# Changing a nanobody against SecB

The starting design is a nanobody modelled along a strand of its target, the preprotein translocase subunit SecB from Microlunatus phosphovorus. All structures and outcomes here are computed predictions, not assay measurements.

Target: MPLSWEIDENLSANVDDEPTFVIDGEYEVRIFQELEDDGGNRKDIAEVSLNVGALYELPDGETGAGTYEEAEVAAFTHTTARLALYPYVRALVADMTVRLGLPGLLLPTMRVQIAAPAETSD

Starting nanobody: QVQLQESGGGLVQAGGSLRLSCAASGSISENDFVGWYRQAPGKQREFVAISNYEGTVYAGSVKGRFTISRDNAKNTVYLQMNSLEPEDTAVYYCNVFKNLTDYWGQGTQVTVSA

A model of the two together, with the target as the first chain:
Amino acid sequence: MPLSWEIDENLSANVDDEPTFVIDGEYEVRIFQELEDDGGNRKDIAEVSLNVGALYELPDGETGAGTYEEAEVAAFTHTTARLALYPYVRALVADMTVRLGLPGLLLPTMRVQIAAPAETSD
Amino acid sequence: QVQLQESGGGLVQAGGSLRLSCAASGSISENDFVGWYRQAPGKQREFVAISNYEGTVYAGSVKGRFTISRDNAKNTVYLQMNSLEPEDTAVYYCNVFKNLTDYWGQGTQVTVSA
């Protein structure tokens, strides 16, 4: 019986007057079986809740709150930090599902479009 | 070596709550998996919840009703069970996975009457 899954991601940055800032990733992976009825019903099998984080050190004289705009922090959080955290999410989900006796759930690799080459094309 | 002792089981009416405790004889590190499993008569043992510092997994049948937690100062693992149903009747076992080894308690009976 095939298993289906959904994943929710909530990334946030903790910024202050320190020369560092922390990106927290909260992930929920819901594992279920789709039922063969008209309602799109499903049987919930398990729910995995994960917390992962990354610490970033800033150059001398910079702080998260003092140097960077809110929009810059958000862009970094949802691009660079997300890419750094996702491999750990994949590993943790696979490990926990195998430990529970479920088929190991290996989330797909993340695919990203490299934006810098697009900026140089006129 | 880790020795585990469950307590807090008993008889409760449907809709009620119980809190199970699991006292461990050795240190449980934040990296160790702690968990609860259950076995109803004539059925296979099934997972209820597992947790470490990185994450928590609940069985779909108990999501939203049961909460696993731990108290490092007391070296104790808990299972808060709310909105209990007769289908939750089982022997509940505490589990710790430490140093590639599973440790199990002896179990505590939970009985939910209609």

Numbering runs sequentially along each chain, without an antibody scheme. Binder E54, T56 and Y58 in CDR2, and framework G60, form backbone hydrogen bonds with target N51, S49, E47 and I45, respectively. Binder F33, F47, I50, E54, V57 and F97 lie against a helix bearing target L92, M96, R99 and L100. Salt bridges join binder K63 to target E47 and binder D102 to target R99.

Each trial changes the template, the best design so far, and is compared with it.

## Trial 1: F33S+I50W

What happens with serine in CDR1 and tryptophan in CDR2?

Result: F33S+I50W is predicted to weaken binding. Binder F33 rested on target M96 and R99, and binder I50 on target L100, but the variant has no reliable pose. Lost aromatic packing, crowding by tryptophan, or both could be responsible.

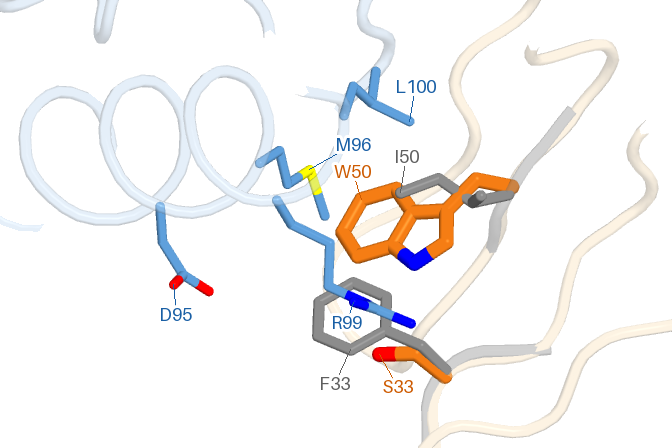
F33S+I50W laid onto the template's pose near target M96, R99 and L100, with old side chains gray, new ones orange and target residues blue. These views use one predicted model apiece and draw its polar contacts as dashes; the discussion ignores those that don't recur across predictions.

## Trial 2: I50V+N99G

How do smaller residues fare in CDR2 and CDR3?

Result: With I50V+N99G the modelled interaction gets stronger, and this becomes the template. Valine keeps isoleucine's contact with target L100, and binder F47 gains one with target L102. Binder position 99 has no stable contact either way. Valine may fit more snugly, though this trial cannot separate the changes.

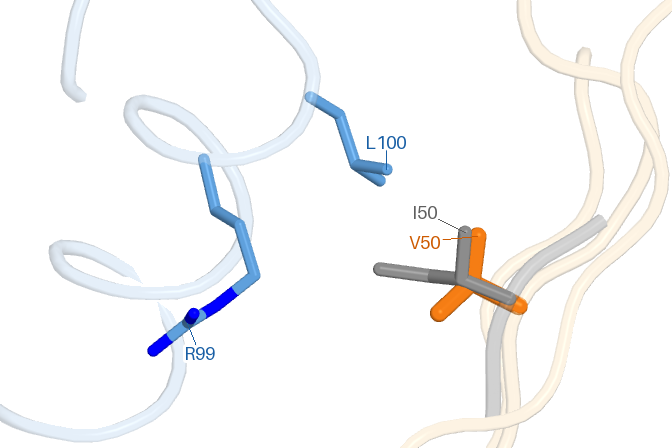
I50V beside target R99 and L100.

## Trial 3: T56D+Y58V

What if two strand-pairing residues in CDR2 change together?

Result: T56D+Y58V is far less likely to bind, by the model. The original residues bonded to the backbone of target S49 and E47; now no dependable pose emerges. Aspartate generally suits strands poorly, which may upset the pairing.

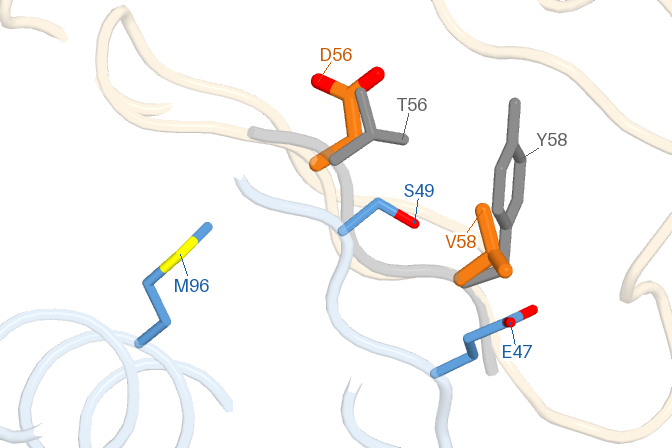
T56D+Y58V near target E47, S49 and M96.

## Trial 4: F33I+T56I+F97L

What does an aliphatic replacement in each CDR do?

Result: F33I+T56I+F97L is computed to be unfavorable. The two phenylalanines covered target M96 and R99, while threonine paired with target S49. The variant cannot be placed with confidence, and no single change can be blamed.

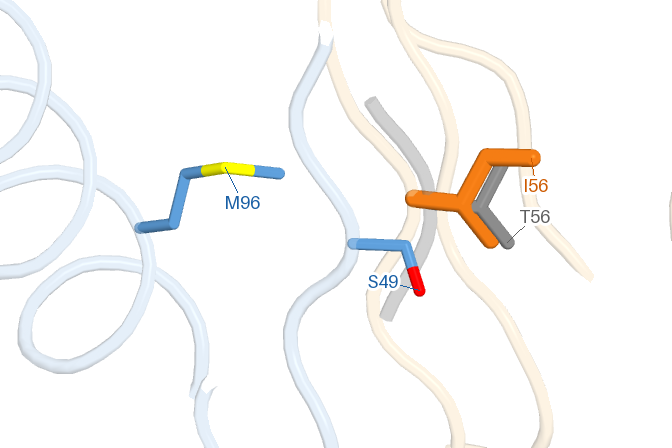
T56I near target S49 and M96.

## Trial 5: T56N

How does asparagine compare with threonine here?

Result: T56N weakens the modelled interaction. The backbone bond to target S49 survives, so the contacts offer no explanation. Threonine's greater preference for strands is one possibility.

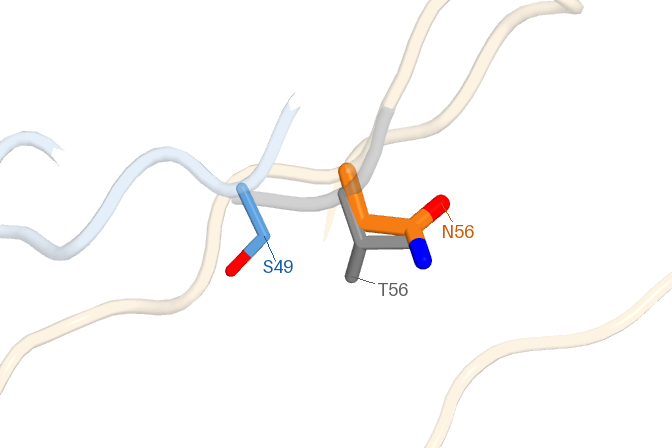
T56N beside target S49.

## Trial 6: E54N

What follows from a shorter, neutral side chain in CDR2?

Result: E54N leaves predicted binding about the same. Asparagine keeps the backbone bond to target N51 and the contact with target L92, although binder F47 loses target L102. The charge seems dispensable. The template keeps E54.

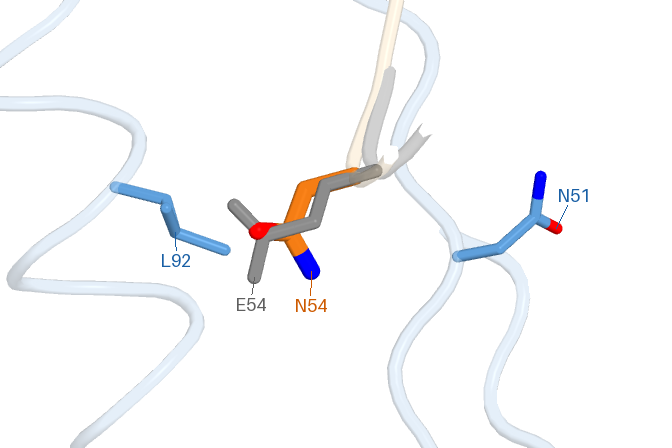
E54N near target N51 and L92.

## Trial 7: G55L

What happens when CDR2's glycine gains a side chain?

Result: G55L is predicted to strengthen binding greatly and is carried forward. Glycine only grazed target S49, L50 and M96, whereas leucine nestles against target V48, L50 and M96. Filling this nonpolar space between strand and helix apparently outweighs two lost contacts: binder E54 with target L92, and binder V57 with target M96.

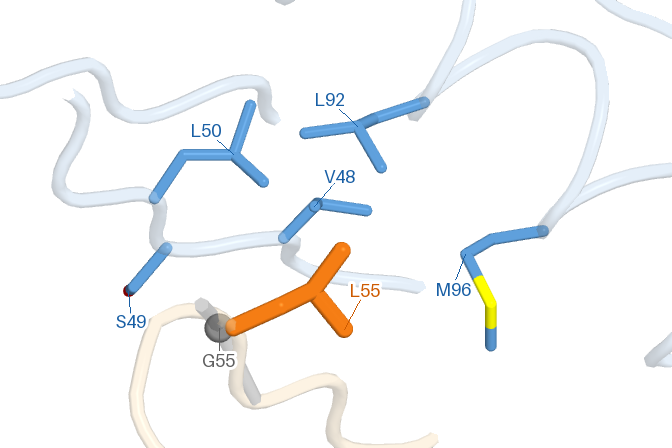
G55L among target V48, S49, L50, L92 and M96.

## Trial 8: G99N

What does restoring the CDR3 asparagine do?

Result: G99N is computed to be roughly neutral, and the template keeps glycine. Neither residue holds a lasting contact with the target. This suggests that I50V supplied the gain in trial 2.

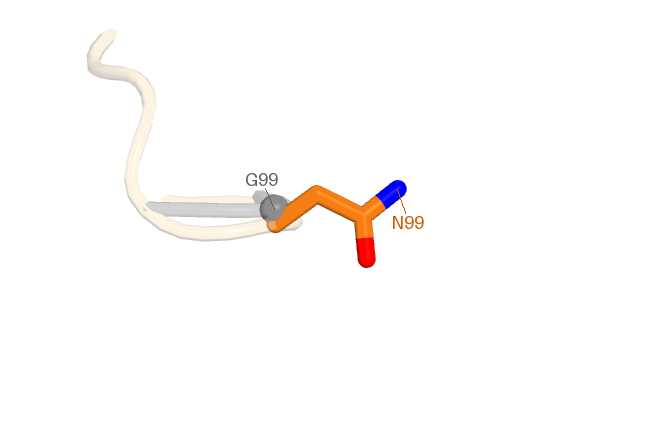
G99N, with no target residue close enough to draw.

## Trial 9: E30I+E54Q+L55M

What comes of replacing two glutamates and the new leucine?

Result: E30I+E54Q+L55M is more likely to bind, by the model, and all three enter the template. Methionine retains leucine's contacts and also reaches target L92. Glutamine keeps the backbone pairing with target N51, adds another hydrogen bond to that backbone, and touches target L50. Binder position 30, in CDR1, still makes no regular contact. The new CDR2 contacts plausibly help, but no change is isolated.

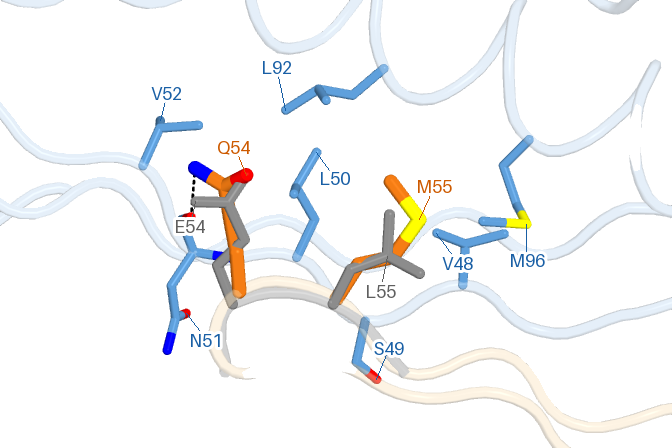
E54Q+L55M near target V48, L50, N51, L92 and M96.

## Trial 10: V57Y+F97E

How do tyrosine in CDR2 and glutamate in CDR3 fare?

Result: For V57Y+F97E the modelled interaction gets much weaker. Binder V57 sat among target V48, M96 and L100, and binder F97 against target R99; the variant finds no trustworthy pose. Tyrosine may be too large for valine's space.

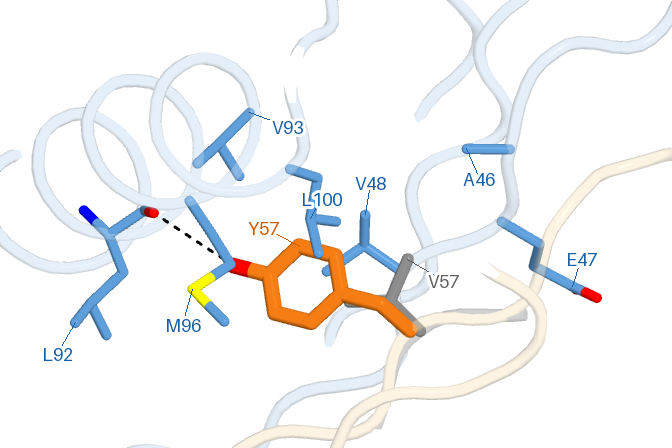
V57Y among target V48, M96 and L100.

## Trial 11: F33V+V50T

What if valine replaces a ring and threonine replaces a valine?

Result: F33V+V50T is computed to be unfavorable. At binder position 33, valine loses phenylalanine's contact with target M96. Binder T50 still meets target L100 but brings a hydroxyl to a nonpolar neighbor. Either could carry a cost.

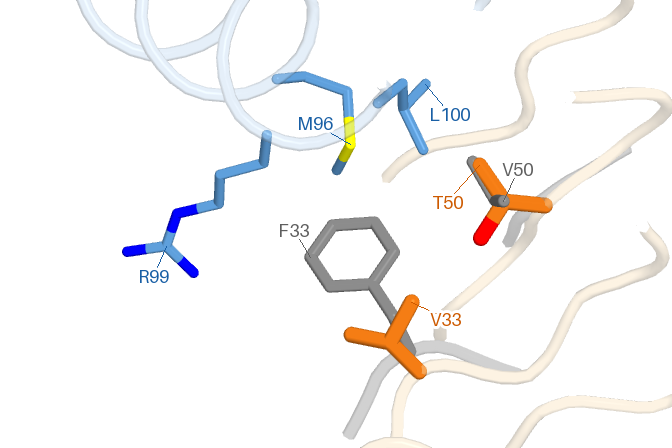
F33V+V50T near target M96, R99 and L100.

## Trial 12: S29F+M55G

What happens with a ring in CDR1 and glycine back in CDR2?

Result: S29F+M55G is predicted to weaken binding sharply. Binder position 29 has no consistent contact before or after. Glycine gives up methionine's packing against target V48, L50, L92 and M96, while binder Q54 picks up target L92 but loses its extra hydrogen bond. Given trial 7, the emptied space is the likely cause.

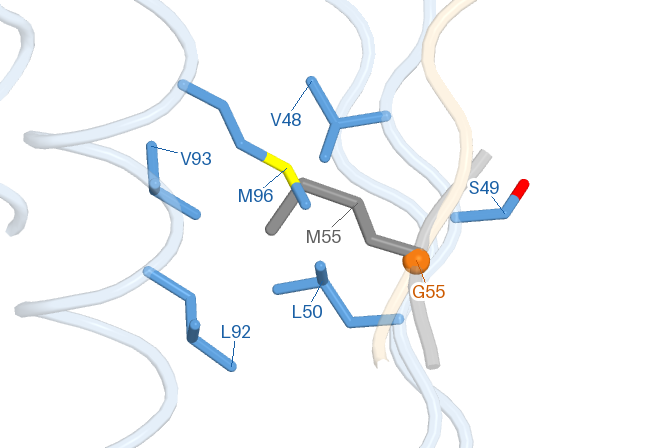
M55G among target V48, L50, L92 and M96.

## Trial 13: T56P

What does proline do within the paired stretch?

Result: T56P makes the design much less likely to bind, by the model. Threonine bonded to the backbone of target S49, but the variant has no credible pose. Proline lacks an amide hydrogen and restricts the backbone, which probably breaks the pairing.

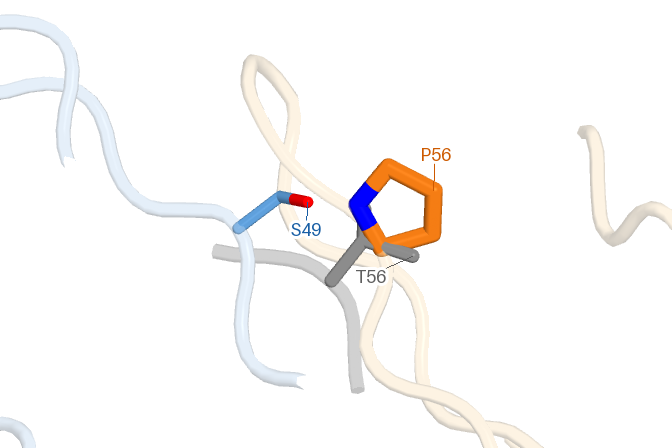
T56P laid onto the template's pose beside target S49.

## Trial 14: V57F

How does phenylalanine compare with valine in CDR2?

Result: The modelled interaction gets weaker with V57F. The ring contacts target V48, M96 and L100 as valine did, but binder M55 loses target V48. A bulky residue here seems to crowd its neighbor, consistent with trial 10.

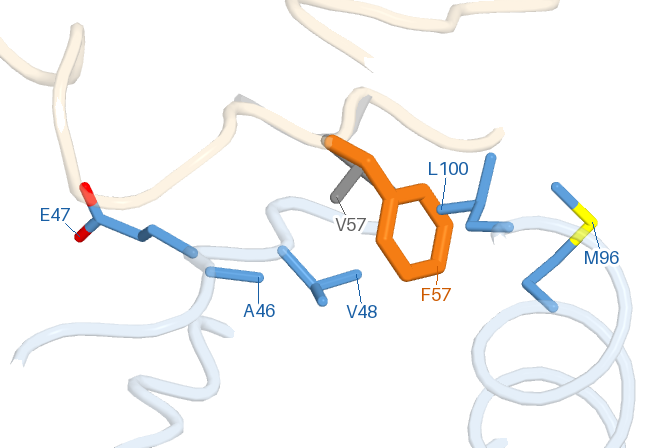
V57F among target V48, M96 and L100.

## Trial 15: F33L+M55I

What follows from exchanging two nonpolar residues for others?

Result: F33L+M55I makes little difference to predicted binding, so the template stands. Leucine preserves the contact with target M96. Isoleucine keeps target V48, L50 and M96 but loses target L92, which binder Q54 now touches. Both sites appear to accept some variety in nonpolar shape.

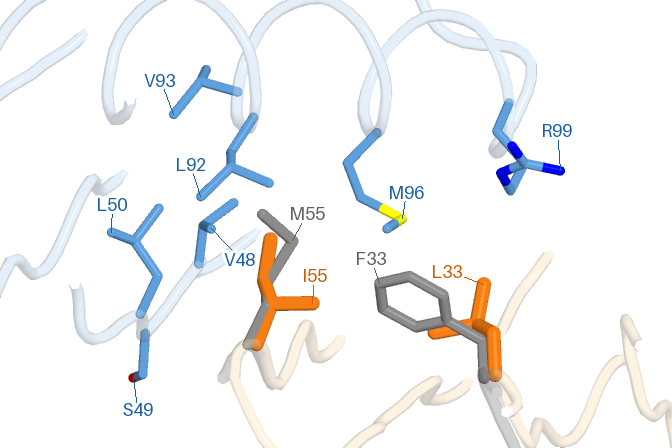
F33L+M55I near target V48, L50, L92 and M96.

## Trial 16: F97D

What if an acid faces the target's arginine?

Result: F97D is about as likely to bind as the template, by the model, and is not kept. A salt bridge to target R99 replaces ring packing, apparently an even trade. This points toward V57Y as the problem in trial 10, although glutamate was not tried alone.

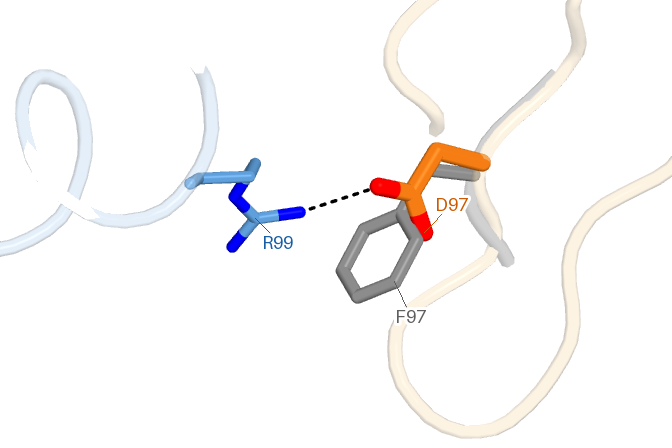
F97D beside target R99.

## Trial 17: Y58A

What happens when CDR2's tyrosine is cut back to alanine?

Result: With Y58A the modelled interaction holds about steady, and the template is unchanged. The bond to target E47 persists because it uses only backbone atoms. The ring seems to add little, making T56D the likelier cause in trial 3.

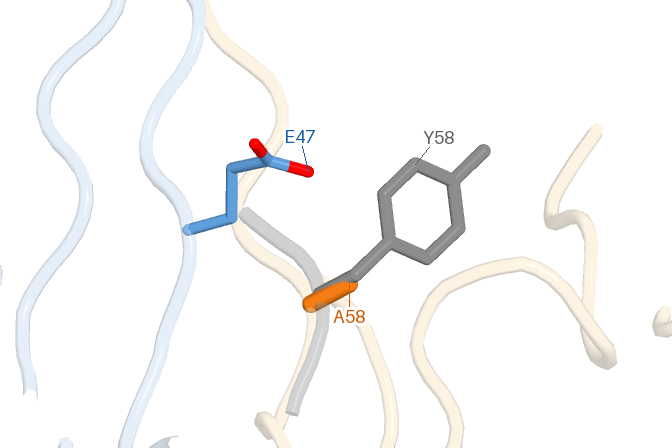
Y58A beside target E47.

## Trial 18: M55Y+V57F+Y58F

How do three aromatic replacements in CDR2 fare together?

Result: M55Y+V57F+Y58F is computed to be highly unfavorable. Binder Y55 retains target L50 and L92 but loses target V48 and M96. Binder F57 and F58 keep their predecessors' contacts. V57F was already unfavorable alone, and a second ring probably worsens the crowding.

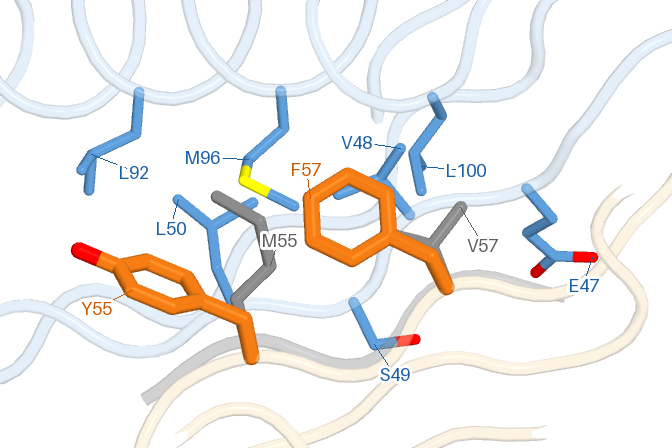
M55Y+V57F near target V48, L50, L92, M96 and L100.

## The final design

The best design comes from trial 9 and differs from the start by E30I+I50V+E54Q+G55M+N99G. It is far more likely to bind, by the model, and its interface is predicted with confidence.

Final nanobody: QVQLQESGGGLVQAGGSLRLSCAASGSISINDFVGWYRQAPGKQREFVAVSNYQMTVYAGSVKGRFTISRDNAKNTVYLQMNSLEPEDTAVYYCNVFKGLTDYWGQGTQVTVSA

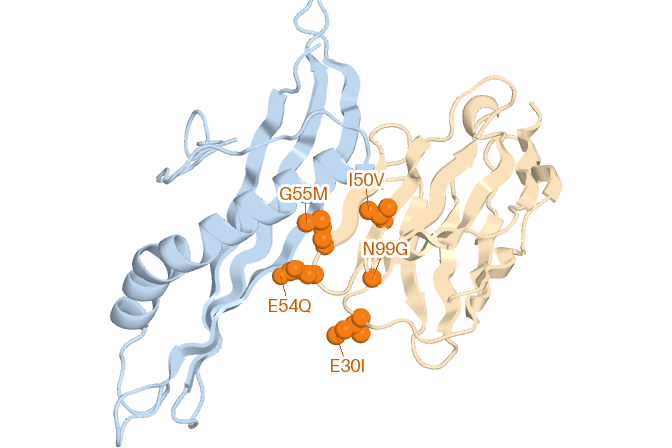
The final complex, with the target pale blue, the binder pale orange and side chains that differ from the start as orange spheres.

## What this target wants

The predictions favor a binder that pairs with the target's strand from I45 to N51 and fills the nonpolar space beside the helix. Binder positions 54, 56, 58 and 60 supply the backbone bonds, with binder K63 adding a salt bridge to target E47. Threonine is preferred at 56, while 54 and 58 allow more freedom.

The clearest predicted gain comes from a sizable, nonaromatic, hydrophobic residue at binder position 55, facing target V48, L50 and M96: methionine, leucine or isoleucine. Valine is favored at binder positions 50 and 57, against target L100, and phenylalanine or leucine at 33, against target M96. Binder position 97 can meet target R99 with either phenylalanine or aspartate.

The predictions argue against glycine at binder position 55, proline or asparagine at 56, and rings at 57. Aspartate at 56, tyrosine at 55, tryptophan or threonine at 50, and small residues at 33 are also suspect, though each was tried only alongside other changes.